# Fitting a minibinder to SsrA-binding protein

This site on SsrA-binding protein poses a mixed chemical problem. Its strands carry nonpolar and aromatic side chains among many arginines and lysines, so a binder has to cover greasy surface without burying charges unpaired.

Target sequence: MRRVYTNRRAHHEYELLERFEAGISLTGSEVKSVRAGGVDFRDAFARINGSDVDLEGLYIPVYKEATYNNHEPRRKRRLLLHREEIEKLRRGLEQKGLTLVPTRLYQKGRYFKVELALARGKKLHDKRRADAERTVARELREL

Starting binder, 75 residues: RRVYQVDEEVEYADGIALVVRPLDDSPDDEDAPNLYARLVDASDDPDAPPRFYMDDDRGRRRYFELYPDRRLVEI

The predicted pose of the binder on its target:
Amino acid sequence: MRRVYTNRRAHHEYELLERFEAGISLTGSEVKSVRAGGVDFRDAFARINGSDVDLEGLYIPVYKEATYNNHEPRRKRRLLLHREEIEKLRRGLEQKGLTLVPTRLYQKGRYFKVELALARGKKLHDKRRADAERTVARELREL
Amino acid sequence: RRVYQVDEEVEYADGIALVVRPLDDSPDDEDAPNLYARLVDASDDPDAPPRFYMDDDRGRRRYFELYPDRRLVEI
């Protein structure tokens, strides 16, 4: 069975801008675990370090039938992207309020791929923080 | 010492990546790991065999040489 994982939280919490397909390095126990289900994007994000791009915080459960050479569930995983894409992402991430999040994990041919998106936090650019601060200030004045 | 078989070559980043599998694994095994070895930048010696790297699960960079029979062998 071929699974497609979708990061529903990212679609809710962010304005998703540009998307990119990346290769992802997975161990054998990780591949088996991804096929079995249970991948969790909740805390996952990508970071650029020089010419390397890493996916951090992605949860892939231990594969229960592997007694040996199992993986660390939230280990950092290296992504493979084209240089042009890495440069574009680096420039995009220099803008305040932008982050790079995984949006999908899926199989393409024999290999798993991750879709990444530049993302702008909806709550960080929302007037609700300013309104909350005004509400607190108003309450203090009424004392 | 680790040895891998090269299954295909792809262009990634500013160079070539090799899709590799452990020497004894079947090429049709859908449970095989996703492994990519990236070309090491900038040898000044055009006659030197090309070198590639993969980071292990601890983040330590491991280096390999590519042999004519498409084996990638750890240095």

All structures and changes in binding described here are predicted, not measured. Each variant makes replacements in the template, the best binder so far, and they carry forward only if that variant becomes the template.

## The binder's loops and central strands

If the binder is given D14E, A32W and Y53D, it is predicted to bind about as well as before. Binder Asp53 gains a salt bridge to target Arg78, Glu14 still rests on target Arg83, and Trp32 only grazes the surface. Gains and losses elsewhere may cancel out.

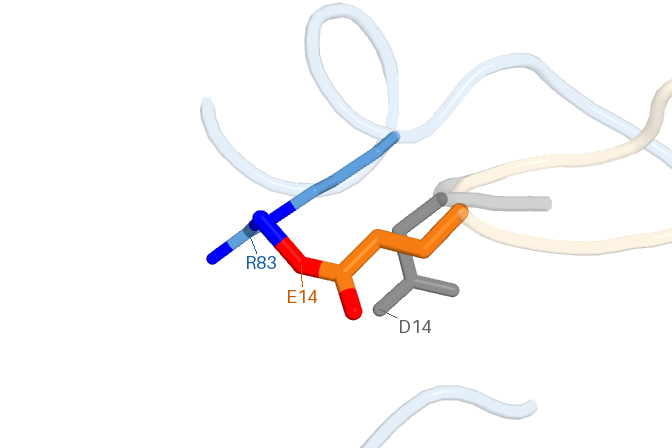
D14E beside target Arg83, with the old side chain gray, the new one orange and target residues blue. In every panel, a dashed line is a polar contact in that particular model; some don't hold up in repeat predictions, and the text doesn't count them.

Against the template, the P33H, D55W variant loses on predicted affinity. It gives up the proline lying against target Thr27 and Gly28 and the aspartate paired with target Arg78. Either loss could matter, but the variant cannot be placed reliably.

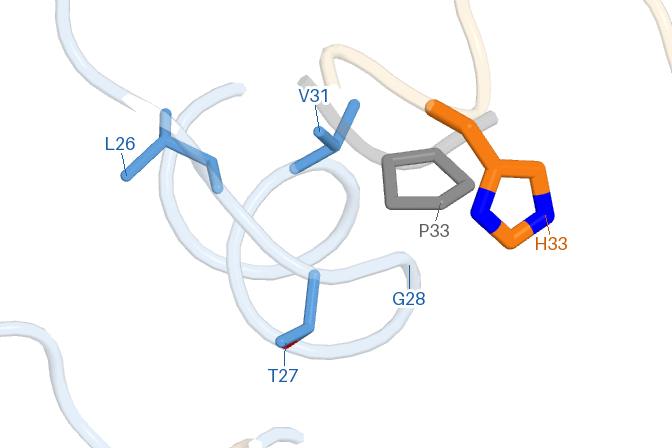
P33H with target Leu26, Thr27, Gly28 and Val31.

According to the prediction, A13D, E30D and P33Y make the binder worse at holding the target. In the template, the backbone of binder Ala13 hydrogen-bonds to target Leu81 and Arg83, and that of Glu30 to target Arg35. The new pose is too uncertain to show what survives.

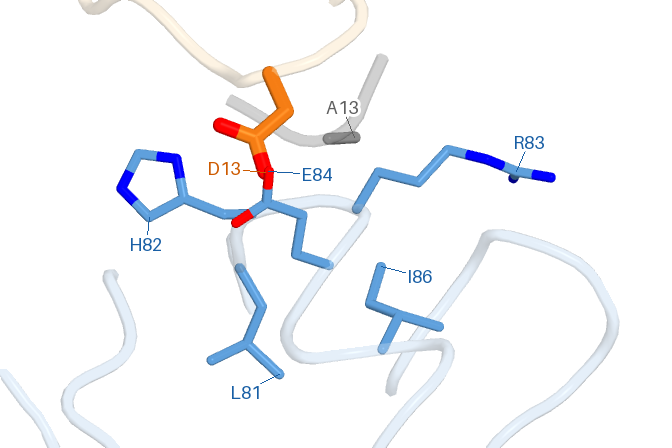
A13D, overlaid on the template's pose, near target Leu81, His82 and Arg83.

Given V19L, E30A and P33L, the binder is expected to bind worse. The leucines replace residues that touch target Tyr111, Thr27 and Gly28, and no dependable pose emerges. Every variant lacking binder Pro33 has lost, suggesting that its rigid ring helps, though it is never replaced alone.

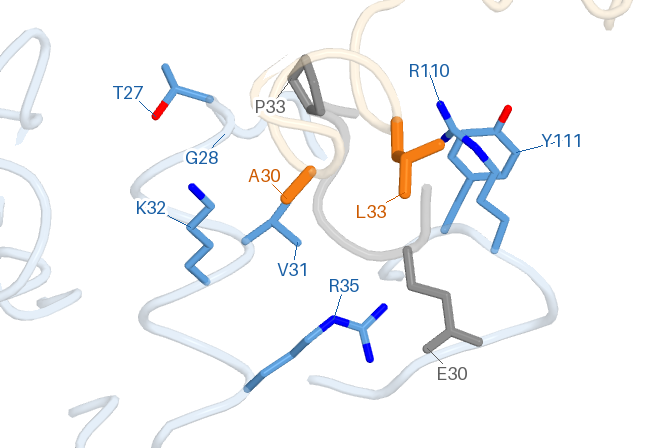
P33L and E30A, overlaid on the template's pose, near target Thr27, Gly28 and Arg35.

The A13S, Y36R, D55K variant loses to the template on computed affinity. Positive charges replace the ring covering target Ile24 and Leu80 and the acid facing target Arg78. Both seem poorly matched to their surroundings, although the variant's placement is unresolved.

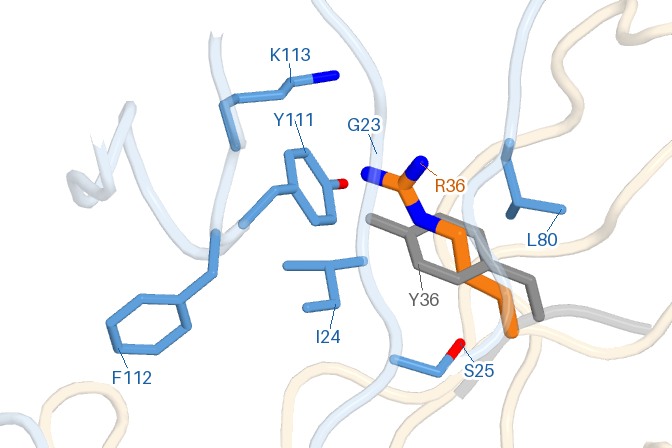
Y36R with target Ile24, Ser25 and Leu80.

According to the prediction, E11D, A13P, V19Y and Y36F make the binder better at holding the target, and this variant becomes the template. Binder Tyr19 keeps valine's contact with target Tyr111, reaches target Leu80 and hydrogen-bonds to target Lys113. Binder Phe36, lacking the hydroxyl, extends its packing to target Ser25, Arg78 and Leu79. These gains plausibly outweigh the lost backbone bonds at binder positions 11 and 13 and the lost salt bridge from binder Arg38.

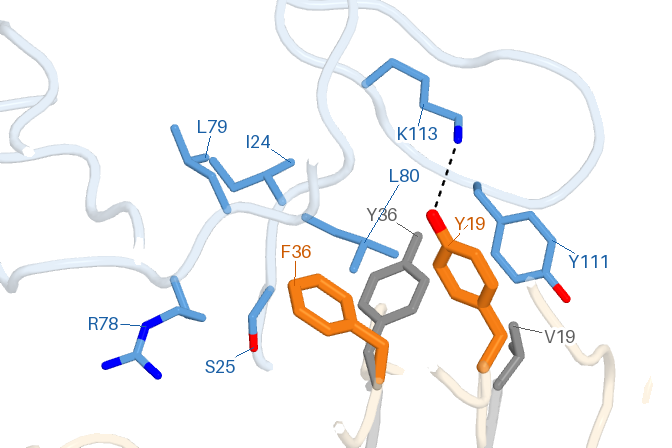
Y36F and V19Y with target Ile24, Leu80, Tyr111 and Lys113.

## The charged rim

If the binder is given V10I, D25A and E30Y, it is predicted to bind better, so all are carried forward. Binder Tyr30 trades glutamate's salt bridge with target Arg35 for packing, keeps the backbone bond there and hydrogen-bonds to target Arg2. Binder Ile10 makes only glancing contact and Ala25 nothing steady, but the credit cannot be divided.

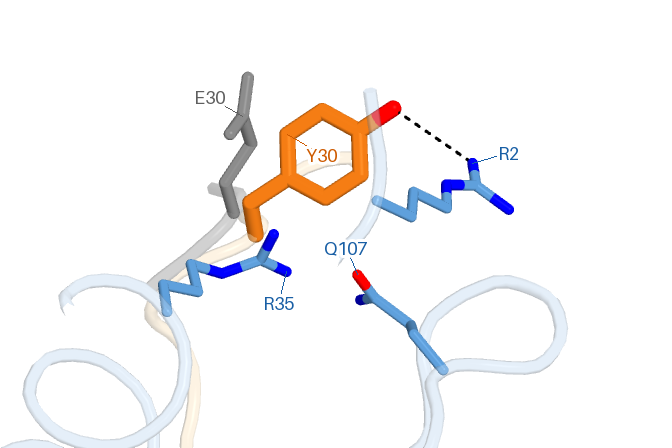
E30Y with target Arg2, Arg35 and Gln107.

Against the template, the D14Q, Y19N, R38L, D41E variant loses heavily on predicted affinity. The smaller binder Asn19 no longer reaches target Leu80 or Lys113. Salt bridges present in this template also go, from binder Asp14 to target Arg83 and from binder Arg38 to target Asp52. Lost packing and charge pairing probably both contribute.

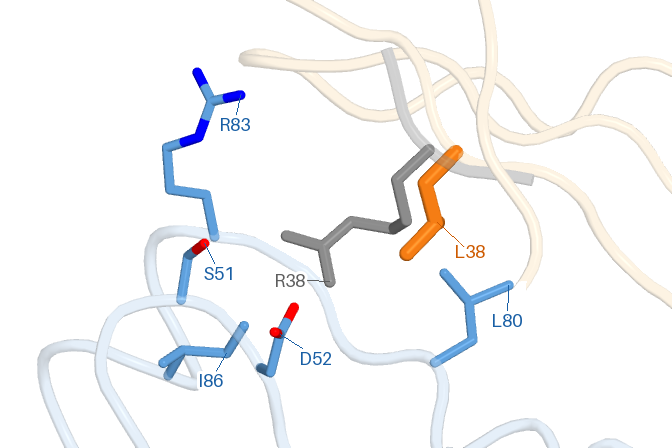
R38L with target Asp52 and Leu80.

In the prediction, A32D, R38F and D55N weaken the binder's hold. Binder Asp32 gains a salt bridge to target Arg110, and Phe38 lies against target Arg78 and Leu80. That apparently fails to repay the bridges lost from binder positions 38 and 55 to target Asp52 and Arg78.

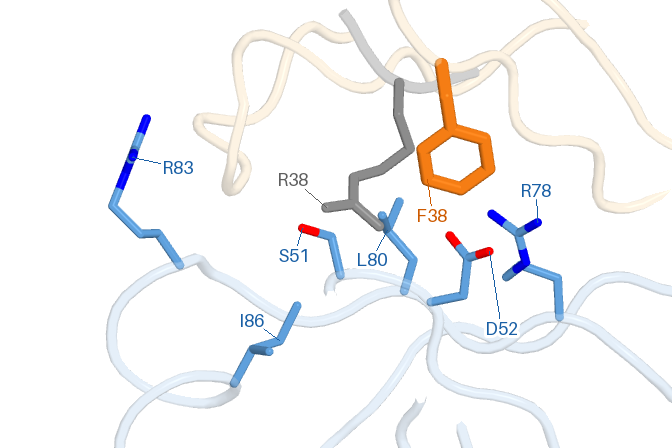
R38F with target Asp52, Arg78 and Leu80.

With S26A and R62Y, the binder is expected to bind better, and this becomes the template. Neither position touches the target steadily before or after, so direct contacts do not explain the gain. Elsewhere, the backbone bond to target Arg110 shifts from binder Pro27 to Pro33, suggesting that the loop settles differently.

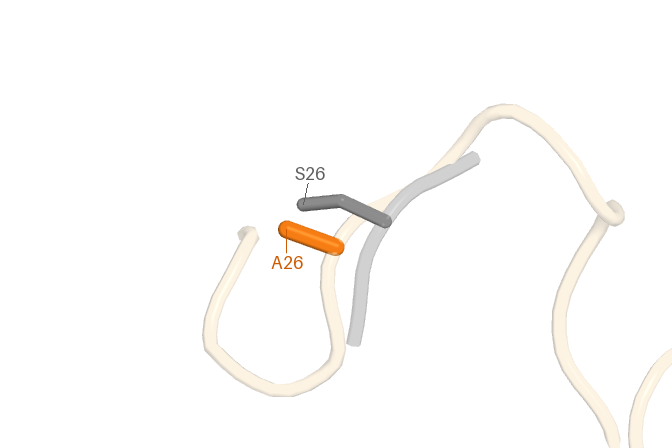
S26A, with no target residue close enough to draw.

## Around target Leu80 and Arg35

The P13Y, F36D variant falls far behind the template on modelled affinity. Binder Tyr13 adds packing and a hydrogen bond to target Glu87. However, Asp36 loses the ring's contacts with target Ile24, Arg78 and Leu79 and puts a charge against target Leu80, a cost that its hydrogen bond to target Ser25 probably cannot cover.

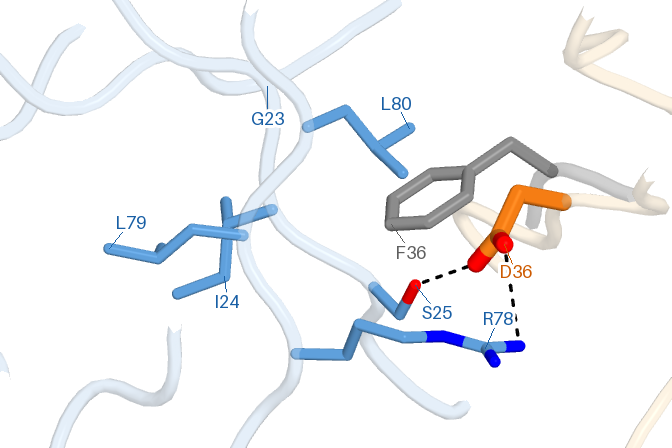
F36D with target Ile24, Ser25, Leu79 and Leu80.

According to the prediction, A17M and L35A make the binder far worse at holding the target. Binder Met17 touches target Leu80 as alanine does, and position 35 hardly meets the target either way. Some loop contacts shift, but they do not clearly explain so large a loss. Crowding or a less stable binder sheet might.

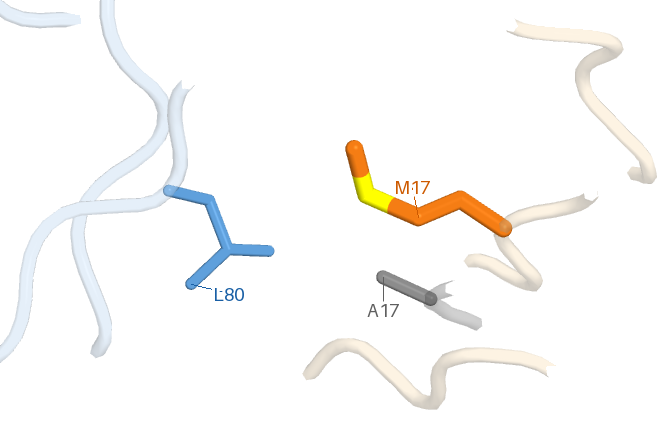
A17M beside target Leu80.

If the binder is given I10M, D29A and D31N, it is predicted to bind worse. Binder Met10 gains packing against target Leu80 and His82, but neutral Asn31 loses the salt bridge to target Arg35. With Asp29 also gone, the binder's loop may suit this basic rim less well.

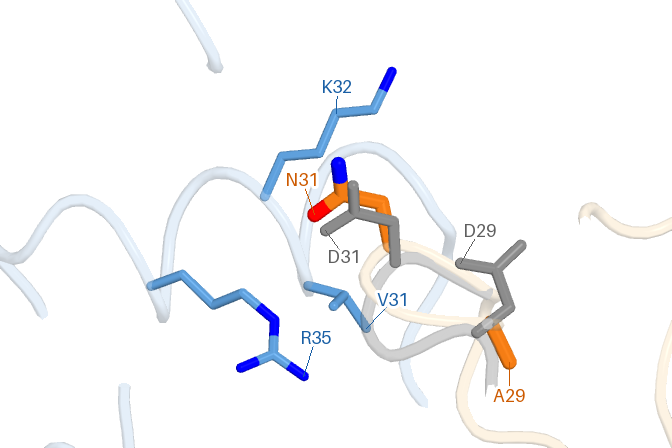
D31N and D29A with target Val31, Lys32 and Arg35.

## Beyond the contact surface

Against the template, the I16K, R58I, R60N variant roughly ties on predicted affinity and is not kept. None of these positions has a steady partner on the target, before or after.

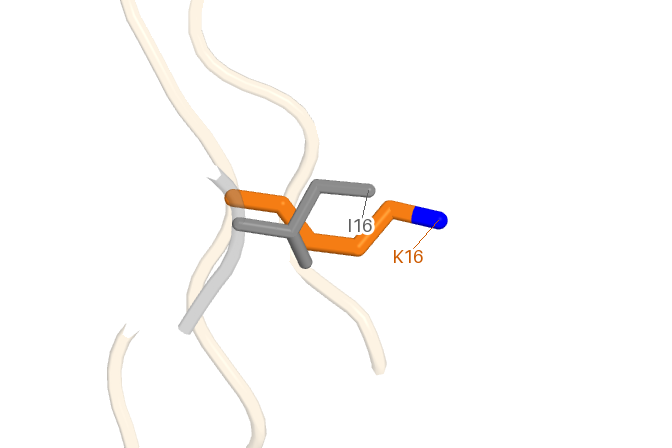
I16K, with no target residue in drawing range.

By the prediction, I16K and R58I alone leave the binder about equally good at holding the target. Both remain off the interface, and keeping binder Arg60 makes no evident difference. The template stands.

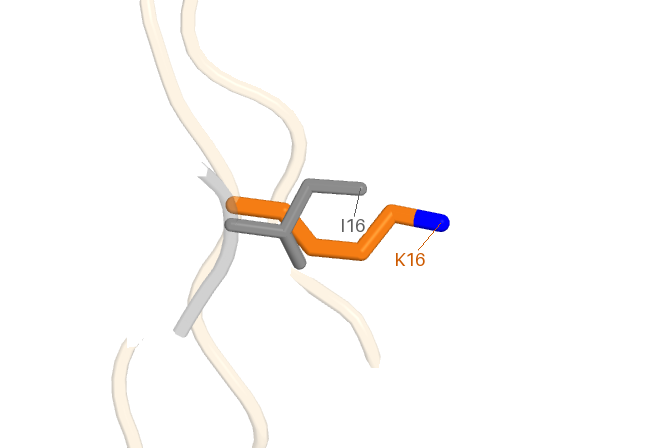
I16K, with no target residue near enough to show.

Given I16K, L23A and R58I, the binder is expected to bind better, and this variant becomes the template. Comparison with the previous variant points to L23A, at least in this background, though that position has no steady target contact. The effect is presumably indirect. Binder Ile10 settles onto target Leu80 and His82, and Asp11 forms a backbone bond with target Arg83, while binder Asp55 loses its salt bridge and Phe36 some packing.

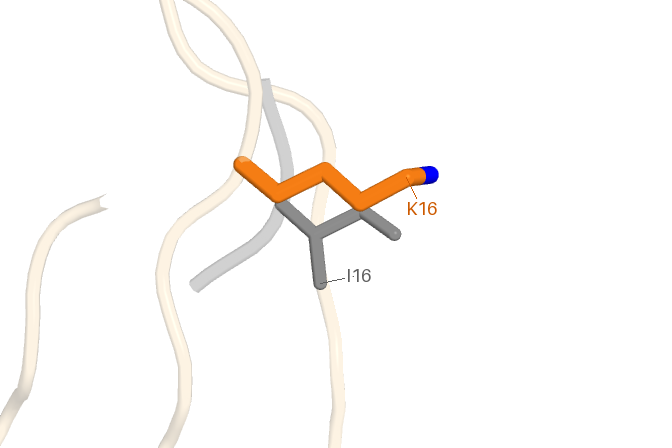
I16K, without any target residue close enough to appear.

## The target's strands and adjoining loops

The N34L, F36L, R38I variant loses heavily to the template on computed affinity. Leucine cannot reproduce the side-chain hydrogen bonds from binder Asn34 to the backbone of target Arg110 and Phe112. The binder's Phe36 ring and its bridge to target Asp52 also disappear. No trustworthy pose emerges, and these losses cannot be separated.

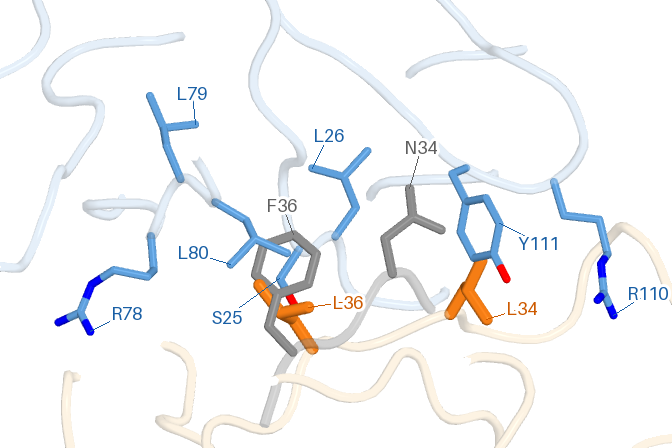
F36L and N34L with target Leu26, Leu80, Arg110 and Tyr111.

According to the prediction, A17I, R21E, A32E and D57N greatly weaken the binder's hold. In the template, binder Ala17 meets target Leu80 and Asp57 meets target Thr27 and Arg75, while the other replaced residues only brush the surface. Bulk at position 17 is again suspect, but the new pose is too doubtful to confirm it.

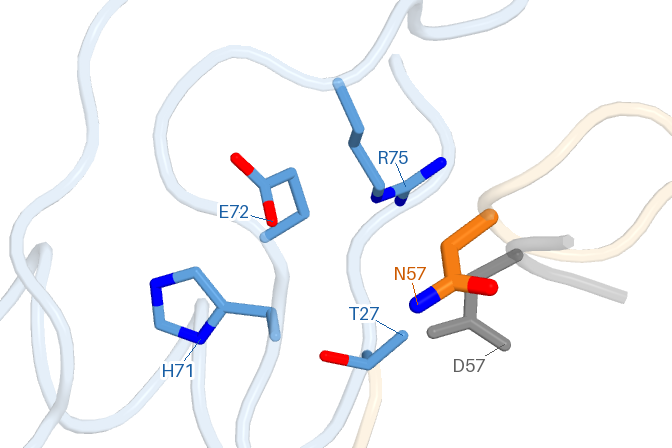
D57N with target Thr27 and Arg75.

If the binder is given I10L, R21Q and Y30N, it is predicted to bind far worse. Binder Leu10 largely withdraws from target Leu80 and His82. Binder Asn30 makes a backbone bond to target Arg35 but loses the ring's packing against target Gly109 and Arg110. Looser contact in both regions may explain the drop.

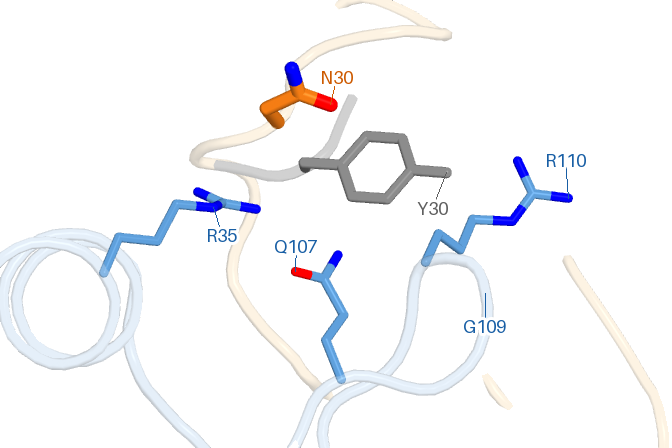
Y30N with target Arg35, Gly109 and Arg110.

## The whole interface

The best design is the template established by I16K, L23A and R58I, which also carries V10I, E11D, A13P, V19Y, D25A, S26A, E30Y, Y36F and R62Y. It is predicted to bind far better than the starting binder, with a confidently modelled interface.

Final sequence: RRVYQVDEEIDYPDGKALYVRPADAAPDDYDAPNLFARLVDASDDPDAPPRFYMDDDIGRRYYFELYPDRRLVEI

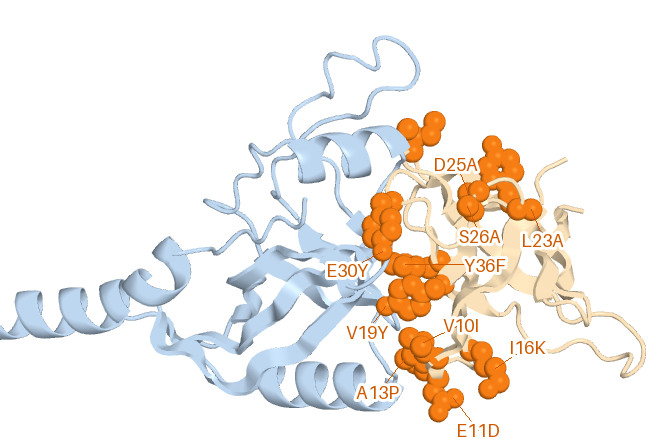
The final complex, with the target pale blue, the binder pale orange and side chains that differ from the start as orange spheres.

The predictions favor nonpolar cover around target Leu80, supplied by binder Ile10, Tyr12, a small Ala17, Tyr19 and Phe36, with Tyr19 also hydrogen-bonding to target Lys113. In the binder's loop, they favor an aromatic Tyr30, a rigid Pro33 and an Asn34 amide that bonds to the target's backbone. At the rim, they favor matched charges, with binder Asp31 facing target Arg35 and binder Arg38 facing target Asp52. Positions outside the interface also deserve attention, as L23A shows.

The predictions argue against charge at binder position 36, bulk at 17, small polar residues at 19 or 30, and trading Asn34 or Arg38 for nonpolar side chains. Because the replacements come in groups, these preferences remain inferences.